The starting design is an antibody Fv set against a bacterial lipoyl-binding domain-containing protein, with its heavy-chain and light-chain loops gathered around a turn between two target strands.

Target: MSATTTATASADIVSNVWKLVTEIGAQVRQGDVLAVLESMKMELPVHAPATGTVAEVLVTEGQIVQEGDPLVVIATADEGPAPV

Starting design: VH: QVQLVQSGAEVKKPGSSVKVSCKASGGTFSDYYIGWVRQAPGQGLEWVGSVDPDDGDTNYARKFQGRVTITADKSSNIAYMELTSLRFEDTAVYYCARRPGPHSADPEVSNFGFLDVWGQGTTVTVSS VL: QSALTQPPSASGSPGQSVTISCTGTYNGISGFYSVSWYQQHAGKVPKLMIFEVNKRPSGVPDRFSGSKSGNTASLTVSGLQAEDEADYYCSSIDYDEMTVVFGGGTKLTVL

Predicted complex (target, then binder):
């Protein structure tokens, strides 16, 4: 079994965080929209890079982000929340 | 059910201007961007630009920057596209279409970036 | 020149499936998670068929489906019918221009 694995959704260009669609603990599939960014009145959806559970949300609505800034961290299916 | 109804066909001379209107009926422009797409005879679809009716801010394709003005009157639900310094190659059908904005999203709709309702098109012919 | 490349034509026989591709250039296209497809019959207004890569608006038959892999989006029309004969355009956002972009269109012929 592999160690902890994450995938990070990042901003592609400088933009404003317009809407957060996801939250910590949400189950997501690859391609699900996590957030909507905005630049010059164009909406830029942010999609889950992998299937898993949202482990971190690193931004808030209204925040300006730069190219490469991490936005959401996904714990992959082999890292998903385990019963305690 | 929202419909977008555009003004009638125009015949213009090179160097003149045209102003095409687009009116929403059965709904409102609120919470939507109004975009303009053109199609020259036998050609594909080409983005012209859009306006946010809530604040008047615009997004224009580089090709049209400096020649196009897109506006909206939210109270009348009418948007306009004005194209100046017309050339023969501006001959096309001009469509208005709406795209969801940030306030139009259903909480369960997670994405924007599409044109869901289209006007019937306005033929603009530039001829000497 | 479009930043989205489509084949100029495609064809299939009634009842078969046809797939139309839409490939973004490596630079400047970021919207392959956010691809839409439009159908345009000759002389008619375009109609939204697929949004958000693979979602159908109400009223669009489920024989129309969308997918993507890498920088290529695909529209698949299954159970092909005569009325599916039309031009099909993909669309996305060009991050270099920060505008909507359309593919060049694919003429689908039903044989």
């Amino acid at each position: 079994m592999s160690a902890t694995t994450t995938a990070t959704a990042s901003a592609d260009i400088v933009s404003n965080v317009w809407k957060l669609v996801t939250e910590i603990g949400a189950q997501v599939r690859q391609g699900d929209v996590l957030a909507v960014l905005e630049s010059m009145k164009m909406e830029l959806p942010v999609h889950a890079p992998a299937t898993g559970t949202v482990a971190e949300v690193l931004v808030t609505e209204g925040q300006i982000v730069q190219e490469g800034d991490p936005l959401v961290v996904i714990a992959t299916a082999d890292e998903g929340p385990a019963p305690v | 059910q929202v419909q977008l109804v555009q003004s009638g066909a125009e015949v213009k001379k090179p160097g003149s201007s045209v102003k095409v209107s687009c009116k929403a009926s059965g709904g409102t422009f609120s919470d939507y961007y109004i975009g303009w797409v053109r199609q020259a005879p036998g050609q594909g679809l080409e983005w012209v630009g859009s306006v946010d009716p809530d604040d008047g801010d615009t997004n224009y394709a580089r090709k049209f920057q400096g020649r196009v003005t897109i506006t909206a009157d939210k109270s009348s639900n009418i948007a306009y596209m004005e194209l100046t310094s017309l050339r023969f190659e501006d001959t096309a059908v001009y469509y208005c279409a709406r795209r969801p904005g940030p306030h139009s999203a259903d909480p369960e709709v997670s994405n924007f970036g599409f044109l869901d309702v289209w006007g019937q098109g306005t033929t603009v012919t530039v001829s000497s | 020149q479009s930043a989205l490349t489509q084949p100029p034509s495609a064809s299939g026989s009634p009842g078969q499936s046809v797939t139309i591709s839409c490939t973004g250039t490596y630079n400047g296209i970021s919207g392959f998670y956010s691809v839409s497809w439009y159908q345009q019959h000759a002389g008619k207004v375009p109609k939204l068929m697929i949004f958000e890569v693979n979602k159908r608006p109400s009223g669009v038959p489920d024989r129309f489906s969308g997918s993507k892999s890498g920088n290529t989006a695909s529209l698949t029309v299954s159970g092909l019918q005569a009325e599916d004969e039309a031009d099909y355009y993909c669309s996305s956002i060009d991050y270099d221009e920060m505008t909507v972009v359309f593919g060049g269109g694919t003429k689908l012929t039903v044989l």

Numbering is sequential along each chain. All structures and effects come from a prediction model's judgement of the interface, and none is measured.

Heavy-chain Tyr33, Asp52, Asp55 and Asp57 surround target Lys41 in the turn, while light-chain CDR3 lies against target Met40, Met42 and Leu44. Heavy-chain CDR3 reaches target Trp18 and Glu43. Each variant is built on and compared with the reference, the best design so far.

Heavy-chain Y33T + light-chain M98V replaces a tyrosine resting on target Lys41 and a methionine covering target Ser39, Met40 and Leu44. The variant comes out behind in the prediction. It has no reliable pose, perhaps because short, branched side chains cover the turn poorly.

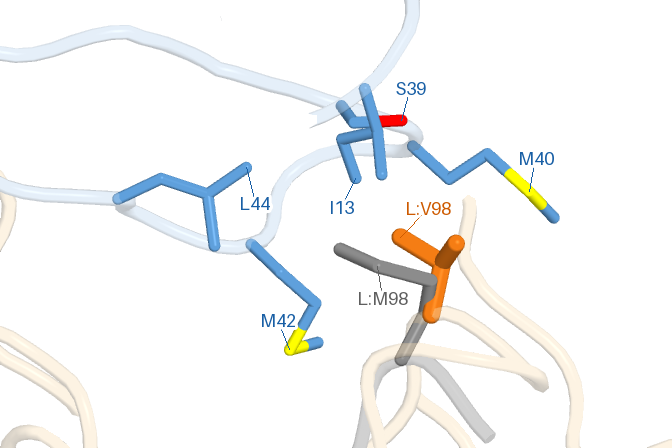
Light-chain M98V near target Met40, Met42 and Leu44, with the old side chain gray, the new one orange and target residues blue. Throughout, dashed lines are the polar contacts of just the one model drawn; the text follows the consensus of the predictions, so the two can differ.

In heavy-chain P102K + light-chain I93L, the CDR3 proline lies against target Trp18 and the isoleucine grazes target Glu43. The prediction puts this pair behind. Its placement is uncertain, leaving no contacts to explain why.

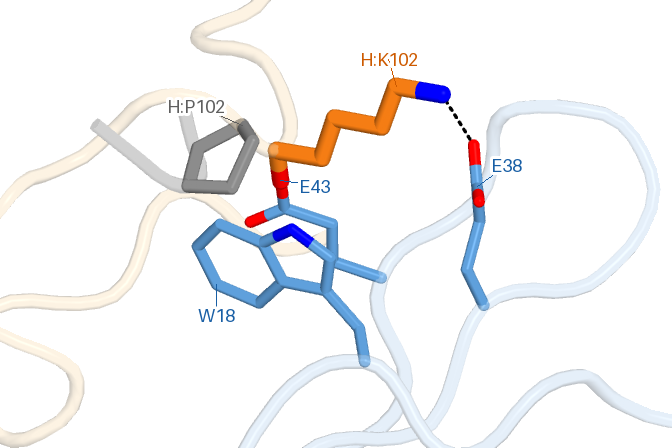
Heavy-chain P102K with target Trp18, Glu38 and Glu43.

Heavy-chain D55G + N59G removes two CDR2 side chains. Asp55 forms a salt bridge with target Lys41, while Asn59 hydrogen-bonds to the backbone of target Met40 and touches Met42. This variant falls behind, with no dependable pose. Glycine can supply neither polar interaction, which probably loosens the hold on the turn.

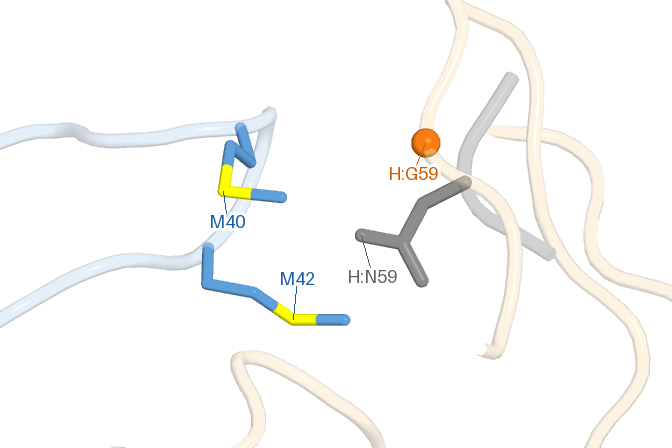
Heavy-chain N59G beside target Met40 and Met42.

Heavy-chain S50L + P102R changes a CDR2 serine that only brushes target Met42, along with the proline on target Trp18. It comes out ahead in the prediction and becomes the reference. Arg102 keeps the tryptophan contact, and Leu50 fits against target Lys41 and Met42, where a larger nonpolar group plausibly fills spare room.

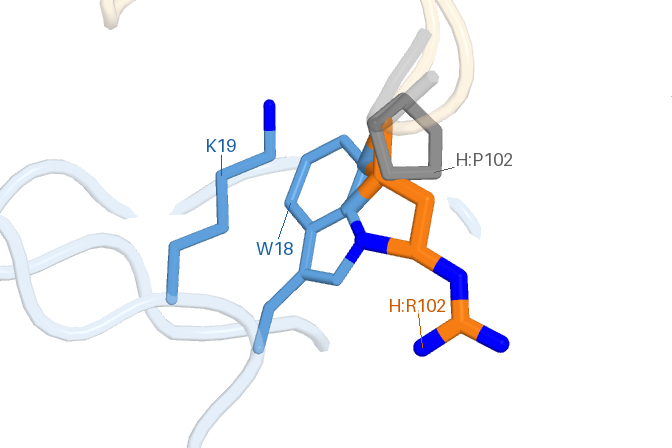
Heavy-chain P102R with target Trp18 and Lys19.

Heavy-chain R99N + R102K joins light-chain I29T + I93L. Arg99 pairs with target Glu43 and touches Met42, and Arg102 rests on target Trp18. Ile29 meets target Asp12, and Ile93 target Met42 and Glu43. The combination ends up behind. The pose shifts, Thr29 makes a backbone hydrogen bond to target Asp12, and Lys102 and Leu93 make only glancing contacts. Asn99 has no steady partner, so the lost salt bridge is one likely cost.

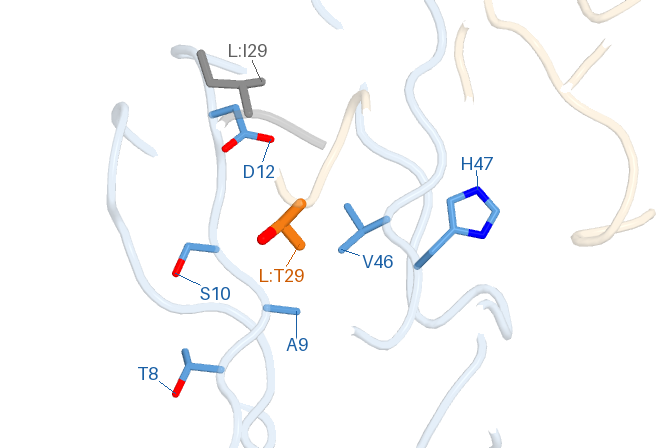
Light-chain I29T near target Asp12 and His47, with the old binder overlaid on the new pose.

Heavy-chain R102P + light-chain I29V alters the contacts with target Trp18 and Asp12, respectively. The prediction is about level, and the reference stands. Proline again lies on the tryptophan, while Val29 makes no lasting contact. This suggests, without isolating it, that Leu50 mattered more than Arg102 in the earlier gain.

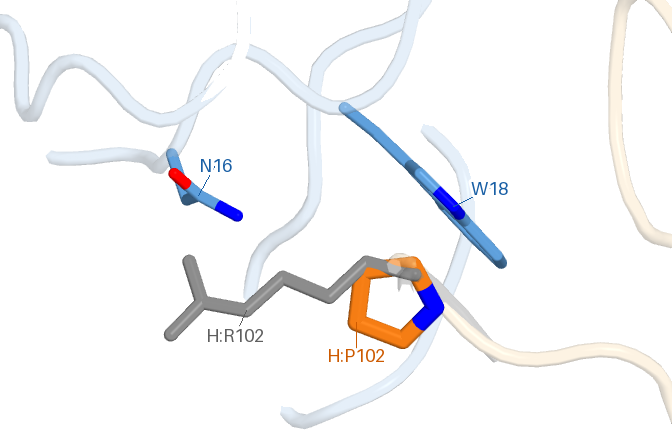
Heavy-chain R102P near target Asn16 and Trp18, with the old binder overlaid on the new pose.

Heavy-chain F112R + G113M replaces a CDR3 phenylalanine against target Trp18 and Glu43, and a glycine whose backbone hydrogen-bonds to that glutamate. The variant draws roughly even and is not kept. Arg112 adds a salt bridge to target Glu43, and Met113 covers target Met42 and Glu43. Light-chain Ile93 loses both those residues, so the gains may simply displace existing contacts.

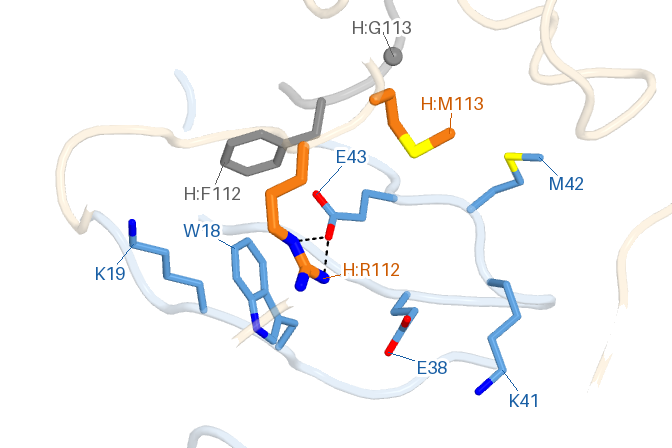
Heavy-chain F112R + G113M among target Trp18, Met42 and Glu43.

Heavy-chain G101S + light-chain T99S involves two CDR3 residues that just skim target Trp18 and Met42, respectively. This pair comes out ahead and is the new reference. Both serines remain equally marginal, so the contacts do not explain the gain.

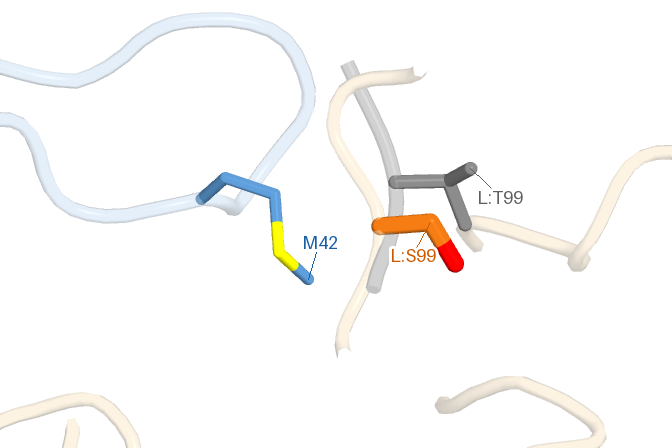
Light-chain T99S beside target Met42.

With heavy-chain L50I + N59D, the residues changed are the leucine on target Met42 and the asparagine bonded to the target Met40 backbone. The prediction places it far behind, without a trustworthy pose. Both swaps look conservative, but isoleucine branches closer to the backbone, and aspartate cannot donate a hydrogen bond as asparagine can. Either could spoil a close fit.

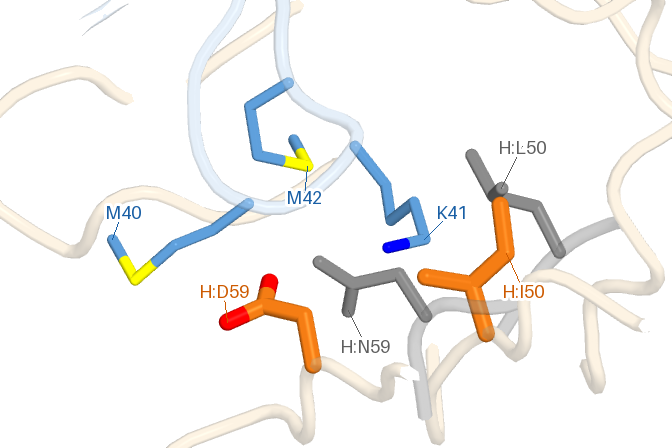
Heavy-chain L50I + N59D with target Met40, Lys41 and Met42.

Heavy-chain R99K + D106E is combined with light-chain Y33L + I93S. Arg99 pairs with target Glu43, and Asp106 makes a backbone hydrogen bond to target Lys19. Tyr33 touches target His47, and Ile93 target Met42. The result trails the reference. Lys99 keeps the salt bridge, Leu33 meets target Val33 and Ser93 hydrogen-bonds to target Glu43, but Glu106 loses its contact. Neither Ser93 nor heavy-chain Leu50 covers target Met42, and that lost nonpolar packing may be the cost.

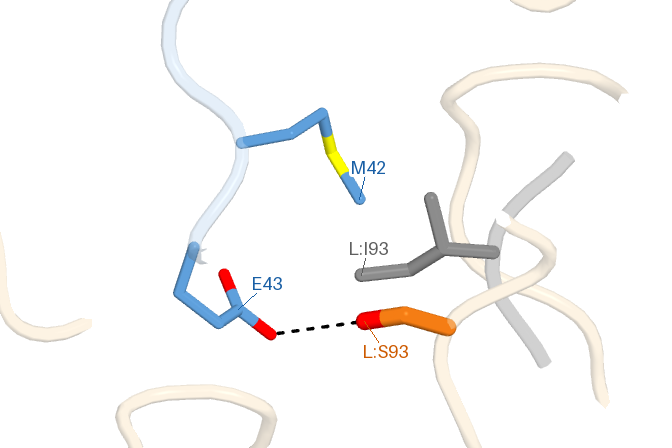
Light-chain I93S with target Met42 and Glu43.

Heavy-chain R99N + R102K, now without light-chain partners, replaces the arginines at target Glu43 and Trp18. It comes out far behind in the prediction. No convincing pose emerges. Losing the charge opposite the glutamate is a plausible cause, though Lys102 has also appeared only in variants that fall behind.

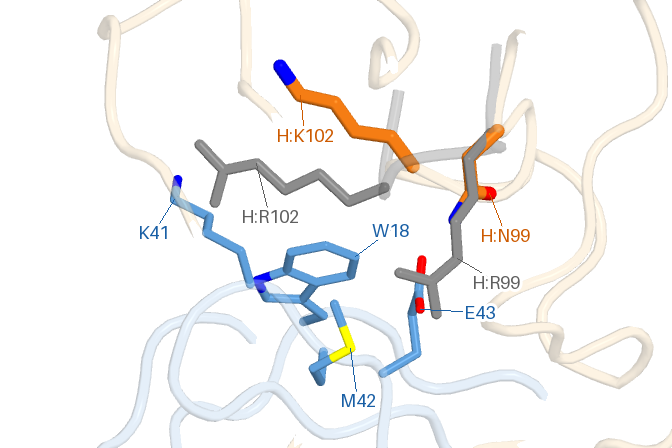
Heavy-chain R99N + R102K near target Trp18 and Glu43, with the variant overlaid on the earlier pose.

Heavy-chain N59W + E108Q changes the asparagine bonded to the target Met40 backbone and a CDR3 glutamate with no steady partner. This variant lands far behind, its pose unresolved. An indole is probably too bulky for the asparagine's place, and all three substitutions at this position have accompanied losses.

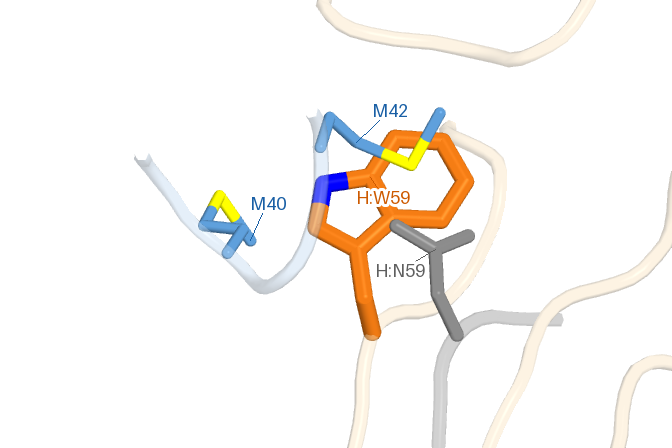
Heavy-chain N59W beside target Met40 and Met42.

In heavy-chain D52G + P100A, the aspartate forms a salt bridge with target Lys41, while the proline has no lasting contact. The prediction leaves the pair behind. Ala100 just reaches target Glu43, but Gly52 has no steady partner and heavy-chain Asp57 also slips off the lysine. The acidic pocket seems to work as a unit.

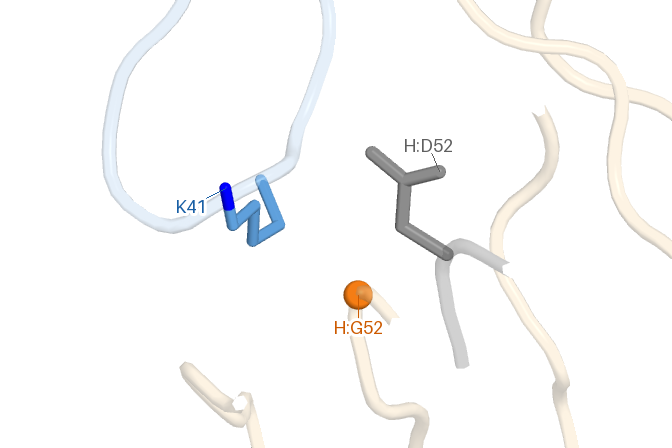
Heavy-chain D52G with target Lys41.

Heavy-chain Y33N + N111A + F114G comes with light-chain Y33V. The heavy-chain tyrosine lies against target Trp18 and Lys41, and the light-chain one against target His47. Asn111 and Phe114 make no steady contact. The variant comes out far ahead in the prediction and takes over as the reference.

Heavy-chain Ala111 now sits on target Trp18 and Val36, and light-chain Val33 on target Val33 and Pro45. Heavy-chain Asn33 only brushes target Lys41, and Gly114 still has no partner. Heavy-chain Pro100 gains target Trp18, while Arg102 gains target Asn16 and Glu38. Smaller side chains may let the loops settle closer to the strands, though no single mutation can be credited.

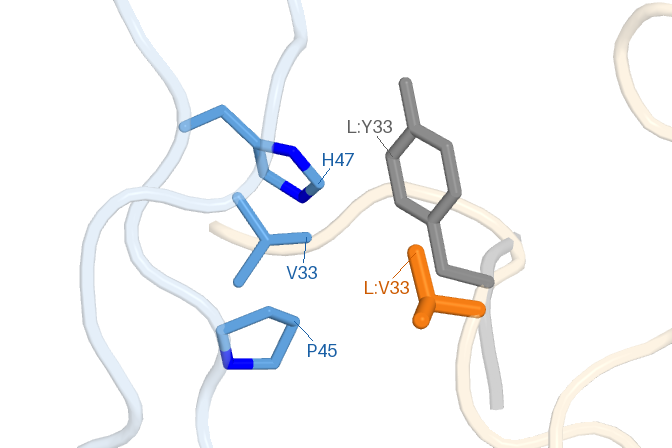
Light-chain Y33V with target Val33, Pro45 and His47, with the old binder overlaid on the new pose.

Heavy-chain D57E + light-chain S30N changes residues lying against target Lys41 and Pro45, respectively. It finishes about level and is set aside. Glu57 adds a salt bridge to the lysine, while Asn30 leaves the proline and skims target His47. The effects may cancel, or the lysine may already have enough acidic partners.

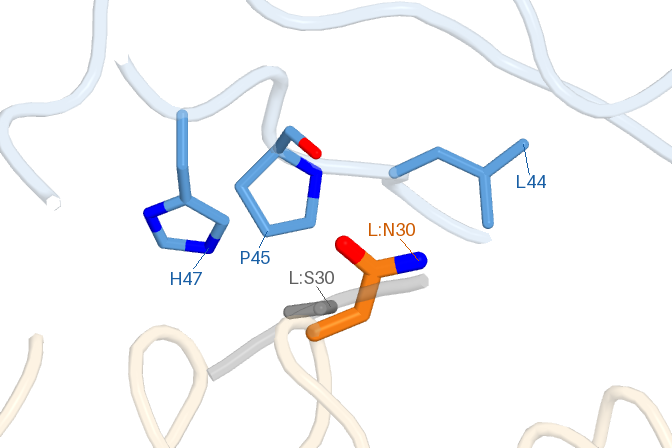
Light-chain S30N near target Leu44, Pro45 and His47.

Heavy-chain L50M + D52P + D57S + S101I alters three residues around target Lys41, of which Leu50 also covers target Met42, and a serine grazing target Trp18. The prediction puts it far behind. It has no secure pose, probably because the lysine's pocket loses two acids and gains a backbone-constraining proline.

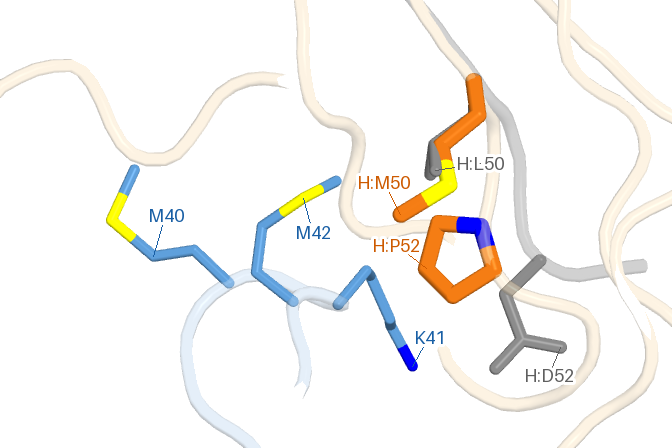
Heavy-chain L50M + D52P near target Met40, Lys41 and Met42, with the variant overlaid on the earlier pose.

Heavy-chain D57T + A111L replaces the aspartate against target Lys41 and the alanine on target Trp18 and Val36. This pair falls far behind. Thr57 still touches the lysine, but without a charge. Leu111 keeps the tryptophan and trades target Val36 for Lys19. Heavy-chain Pro100 loses target Trp18, and Val109 loses its backbone hydrogen bond to target Lys19, suggesting that leucine wedges the loop out of place.

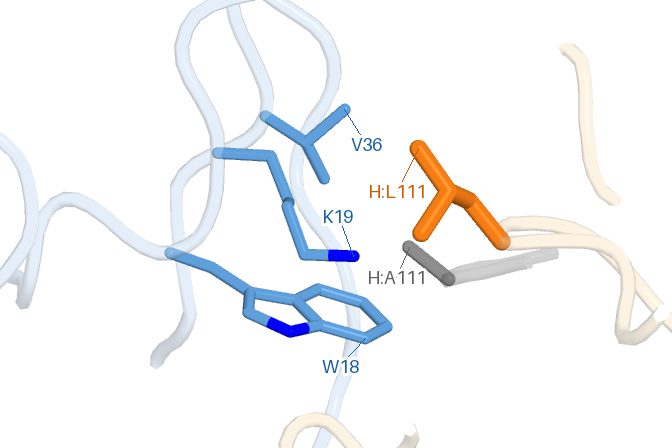
Heavy-chain A111L with target Trp18, Lys19 and Val36.

The best design overall carries heavy-chain Y33N + S50L + G101S + P102R + N111A + F114G and light-chain Y33V + T99S. It comes out far ahead of the start in the prediction, with a confidently modelled interface.

Final design: VH: QVQLVQSGAEVKKPGSSVKVSCKASGGTFSDYNIGWVRQAPGQGLEWVGLVDPDDGDTNYARKFQGRVTITADKSSNIAYMELTSLRFEDTAVYYCARRPSRHSADPEVSAFGGLDVWGQGTTVTVSS VL: QSALTQPPSASGSPGQSVTISCTGTYNGISGFVSVSWYQQHAGKVPKLMIFEVNKRPSGVPDRFSGSKSGNTASLTVSGLQAEDEADYYCSSIDYDEMSVVFGGGTKLTVL

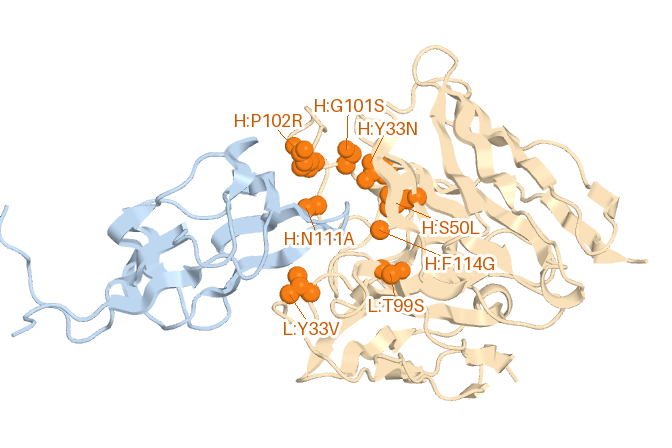
The whole final complex, with the target pale blue, the binder pale orange and side chains that differ from the start as orange spheres.

The predictions favor a binder that encloses the target's turn. Target Lys41 wants acidic partners at heavy-chain 52, 55 and 57, and the target Met40 backbone suits heavy-chain Asn59. Target Met42 wants nonpolar cover from heavy-chain Leu50 and light-chain Ile93, Met98 and Val100, while target Glu43 wants a positive charge at heavy-chain 99.

On the neighboring strands, the predictions favor a close fit: heavy-chain Pro100, Arg102 and a small Ala111 around target Trp18, and a compact light-chain Val33 by target Pro45. They argue against stripping acids from the lysine pocket, replacing heavy-chain Asn59, neutralizing heavy-chain 99 or adding bulk at heavy-chain 111, and extra salt bridges bring no clear benefit. Because every variant combines mutations, each of these preferences remains an inference.